# A helical minibinder against an archaeal DUF3368 protein

The starting design was a 76-residue minibinder that lay with three of its helices against a mostly helical face of an archaeal DUF3368 domain-containing protein. All structures and binding effects described here were computed, and none was measured.

Target sequence: MQRSNEDEERLLVVSNSSIIIALARVCRLDLLEKLFGEVLVPETVWAEITVAGKPGSEKVVRAGFIRVEEVVDRRLVSLFEEFVDTGEAEAIVLAFERNAGLLLMDDRDARNLAKKLGLQVMGTLGVIALAKYKGLTSKAKPIIDKLIESGFWISRRTLEEFLRKLGESRNP

Starting design: MINFIEVFRALEKAVETGDREEFKKMVEEDPEVAKQVKLLFEILEEIPKKIKDKRDSELYEYLLELLEELKKILYQ

The binder's helix 1 rested on the target's L76, F80 and F96 and formed salt bridges with D73, R75 and E97. Helix 3 covered the target's L79, F83, K116 and L117, while helix 4 ran past R75, S78, L79 and E82. Below, residues numbered 73 or higher belong to the target and the rest to the binder. Each design was made from the best sequence so far, called the parent sequence, and compared with it.

## Helices 3 and 4 and the loop between them

The first design carried L59→V, in helix 4, where the leucine had packed against the target's S78. Its predicted affinity stayed about level with that of the parent sequence, which was retained. Valine only grazed S78, suggesting that this contact with a small polar residue contributed little.

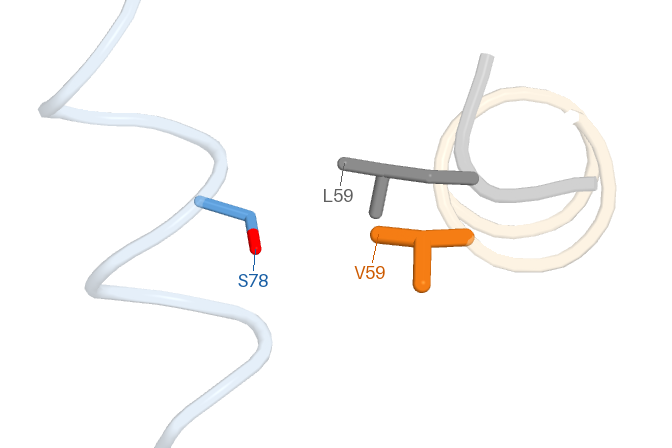
L59→V beside the target's S78, with the old side chain in gray, the new one in orange and target residues in blue. Here and below, any dashes link polar atoms that lie close in one sampled model; some don't hold up in repeat predictions, and the text doesn't count them.

I51→Y replaced a loop isoleucine that lay against the target's E82. The prediction was a worse binder. The variant could not be placed on the target with confidence, so its contacts were unknown, though the bulky ring may have been hard to fit where the loop met the target.

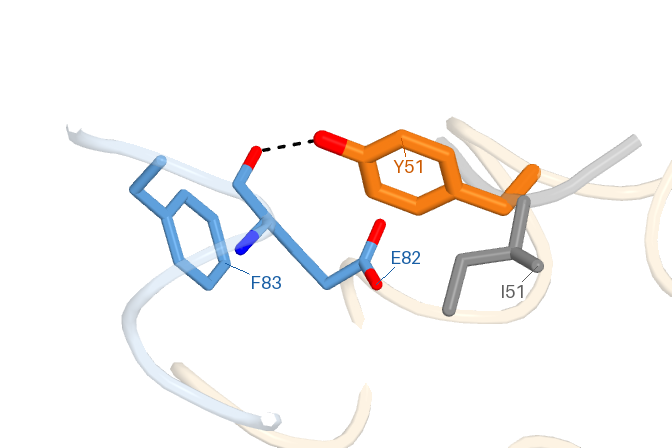
I51→Y with the target's E82 and F83.

I47→N changed a helix 3 residue that touched the target's L79, E82 and F83. The modelled interface was poorer than that of the parent sequence, and again no reliable binding mode emerged. A polar amide is costly to bury against leucine and phenylalanine, which may explain the loss.

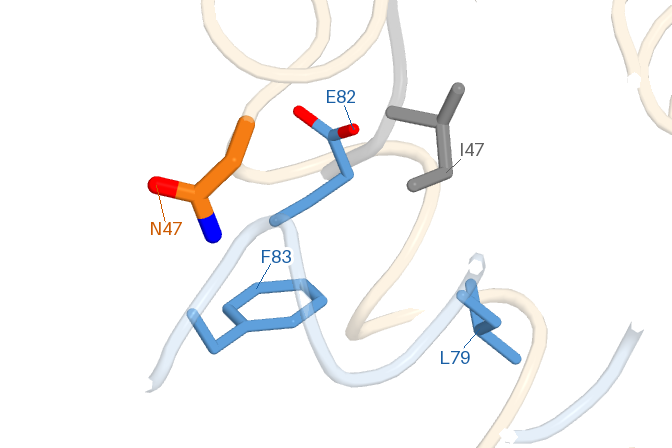
I47→N, with the variant laid onto the earlier design's pose, near the target's L79, E82 and F83.

L39→I altered a helix 3 leucine that contacted the target's K116 and L117. Predicted affinity rose, and this design became the parent sequence. Isoleucine kept only the K116 contact, while the binder's I43, a turn away, now reached L117. Moving the side chain's branch closer to the backbone may have let the two residues share this surface more comfortably.

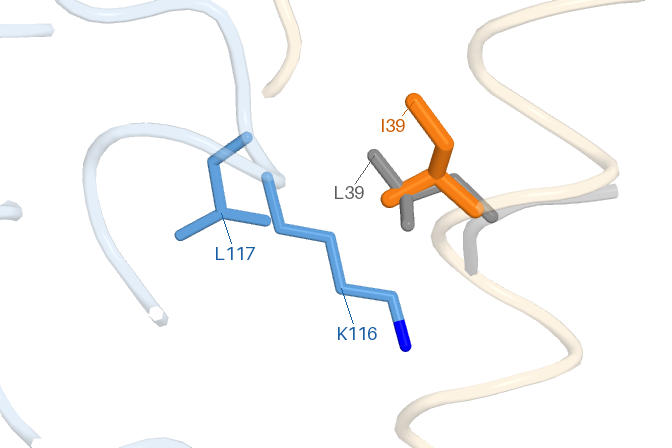
L39→I next to the target's K116 and L117.

## Helix 1 and its charged border

I5→F enlarged a residue that sat against the target's L76, F96 and E97. The result was a weaker predicted binder. The ring kept those contacts and added D73, but the binder's N3 lost hydrogen bonds to N99 and the F96 backbone, and F8 lost its contact with R75. The larger side chain probably nudged helix 1 out of position.

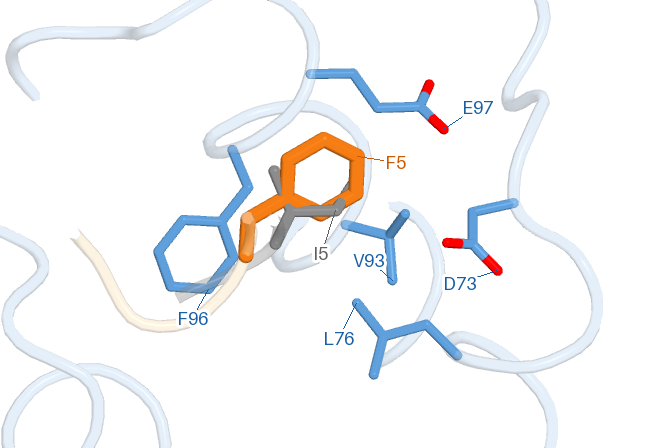
I5→F among the target's D73, L76, V93, F96 and E97.

E12→L removed a glutamate that formed a salt bridge with the target's R75 but also lay near the like-charged D73. The computed interface was far worse than that of the parent sequence, with no dependable placement on the target. The attraction to R75 seemingly mattered more than any repulsion from D73, and leucine offered neither charged residue a partner.

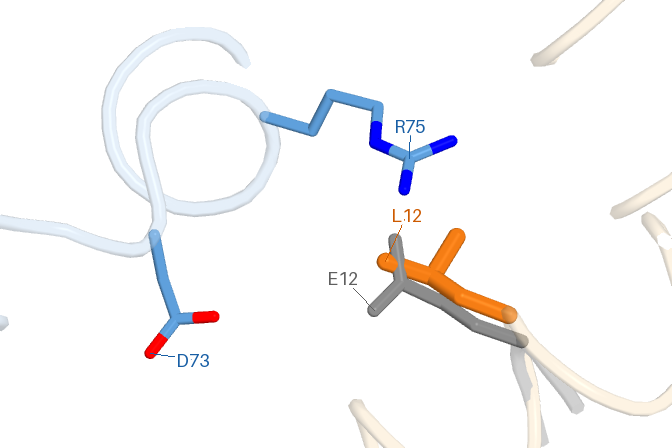
E12→L near the target's D73 and R75.

F4→L shrank a side chain nestled among the target's L76, F80, F96 and L117. Predicted affinity sank far below that of the parent sequence, and the variant's position was uncertain. Leucine is still hydrophobic, so the site probably needed the size and flat shape of the ring.

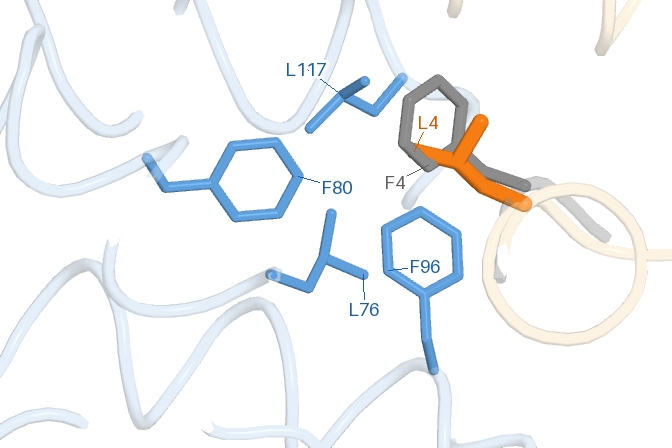
F4→L among the target's L76, F80, F96 and L117.

R9→F replaced an arginine that formed salt bridges with the target's D73 and E97. It gave a much worse binder in the prediction. Phenylalanine lay against D73 but could pair with neither carboxylate, and the binder's F8 lost contact with R75. This acidic spot appeared to call for a positive charge.

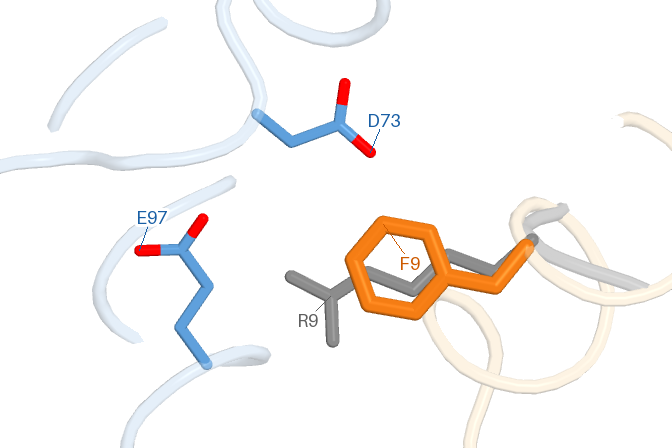
R9→F beside the target's D73 and E97.

## The hydrophobic patch and its rim

I39→F returned to helix 3, where the isoleucine touched the target's K116. The modelled interface was much poorer than that of the parent sequence. The ring reached L113, K116 and L117, but the binder lost the salt bridge from E42 to K116 and the contacts of I43 with L117 and F8 with R75. Touching more of the target was no advantage here, probably because the extra bulk displaced neighbouring side chains.

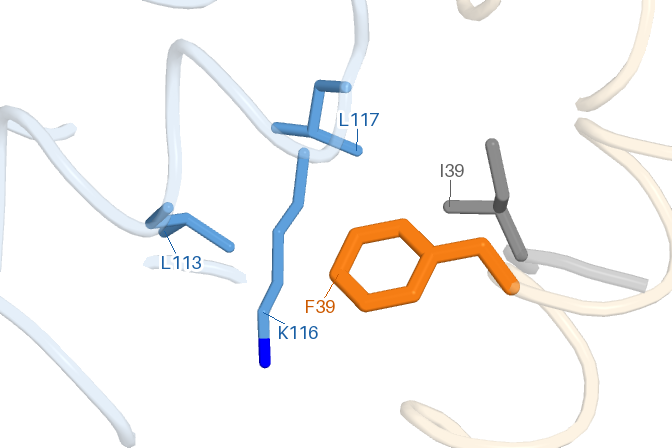
I39→F with the target's L113, K116 and L117.

E16→D shortened a helix 1 glutamate that paired with the target's R75. Predicted affinity stayed roughly level, and the parent sequence was kept. Aspartate scarcely reached R75, and the binder's N3 lost its hydrogen bonds to F96 and N99. This second bridge to R75 seemed dispensable, although position 16 did keep its negative charge.

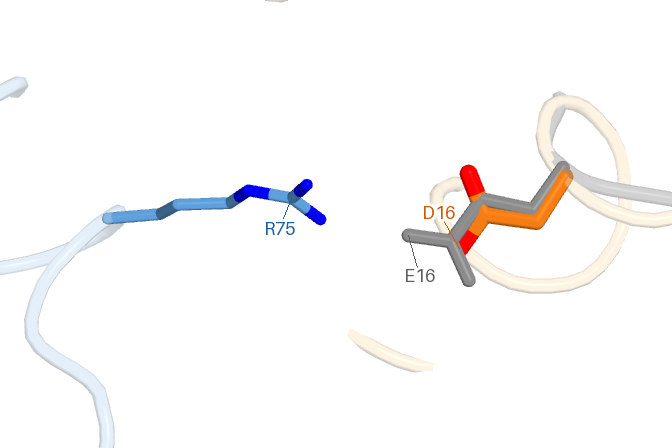
E16→D near the target's R75.

L44→V trimmed a helix 3 leucine that rested on the target's L79. The prediction was weaker binding. Valine made no lasting contact with the target, probably because it was too short to reach L79. It is also less suited to a helix than leucine.

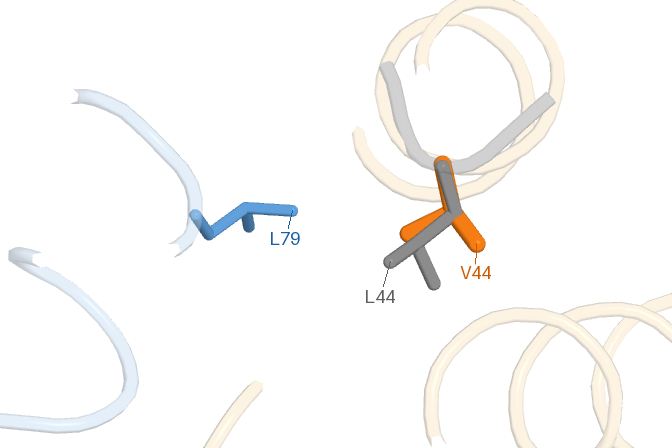
L44→V opposite the target's L79.

I43→L changed a helix 3 residue in contact with the target's L79, F83 and L117. The computed interface improved, and this design became the parent sequence. Leucine kept L79 and F83 and traded L117 for F80 and L113, while the binder's N3 lost its hydrogen bond to N99. The two side chains are the same size, so the gain probably came from shape, with leucine's more distant branch fitting further into the patch.

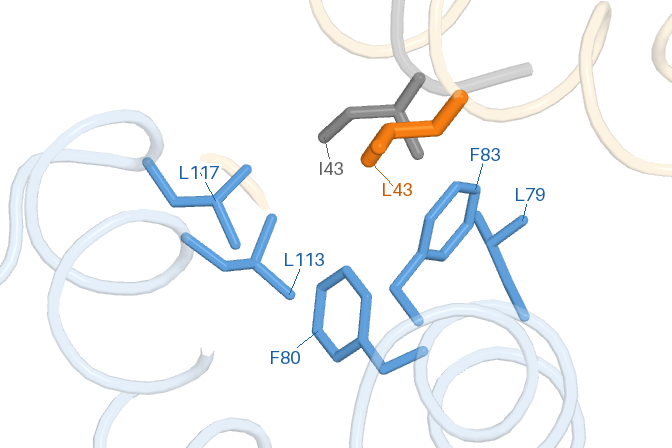
I43→L among the target's L79, F80, F83, L113 and L117.

## Around the edges of the interface

L59→K put a charge in helix 4, where the leucine by now only brushed the target's R75 and S78. Predicted affinity rose above that of the parent sequence, and the substitution was carried forward. Lysine made only slight contact with E82. The binder's N3 regained its bond to N99, while K50 lost contact with F83 and K54 lost its salt bridge to E82. These contacts did not clearly explain the gain. Since valine had made little difference here, a positive charge near E82 may have been more useful than a hydrophobic side chain.

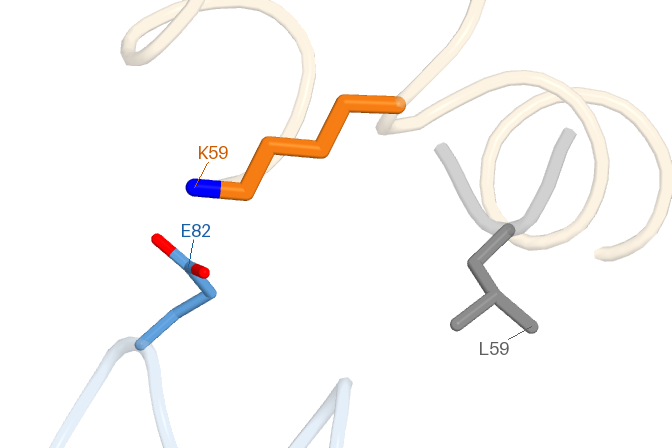
L59→K near the target's E82, with the old binder laid onto the new pose.

R9→P replaced the helix 1 arginine, which in this parent sequence bridged to the target's D73. It gave a far worse predicted binder. Proline hardly touched D73, the binder's I5 lost contact with D73 and L76, and N3 lost its bond to N99. As with phenylalanine, the missing charge was a likely cause, and proline may also have distorted the helix.

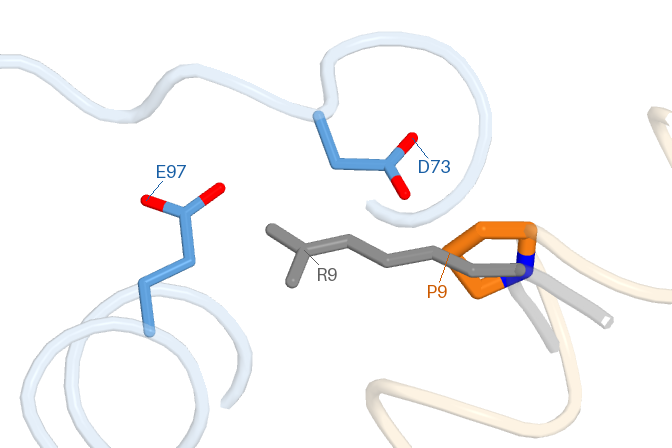
R9→P with the target's D73 and E97.

V33→A changed a helix 3 residue with no consistent target contact. The modelled interface was about as good as that of the parent sequence, which was retained. Alanine likewise stayed clear of the target, which probably explains the small effect. Elsewhere, the binder's F8 gained contact with L79, L44 lost it, and N3 lost its bond to N99.

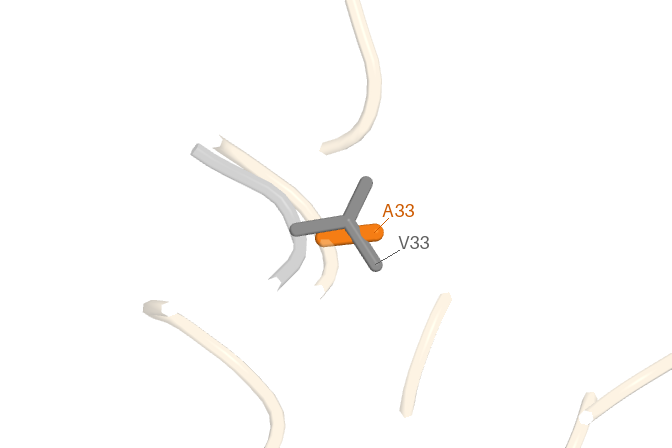
V33→A, with no target residue close enough to be drawn.

## What the target wants from a binder

The best design carried L39→I/I43→L/L59→K. It was predicted to bind far better than the starting design, and its interface was modelled with confidence.

Final design: MINFIEVFRALEKAVETGDREEFKKMVEEDPEVAKQVKILFELLEEIPKKIKDKRDSEKYEYLLELLEELKKILYQ

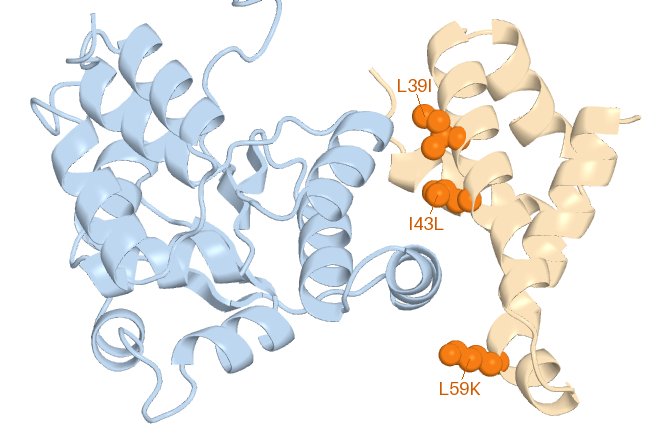
The whole final complex, with the target in pale blue, the binder in pale orange and the side chains that differ from the start as orange spheres.

The predictions favored close-fitting hydrophobic side chains over the target's L76, L79, F80, F83, F96, L113 and L117. On the binder, this meant an aromatic ring at position 4, isoleucine at 5, 39 and 47, and leucine at 43 and 44. Around that core they favored complementary charges: arginine at 9 for the target's D73, glutamate at 12 for R75 and, with a less certain rationale, lysine at 59 near E82. Positions 16 and 33 tolerated the smaller residues tried.

The predictions disfavored aromatic bulk at binder positions 5, 39 and 51, smaller side chains at 4 and 44, a polar amide at 47, and the uncharged replacements tried at 9 and 12.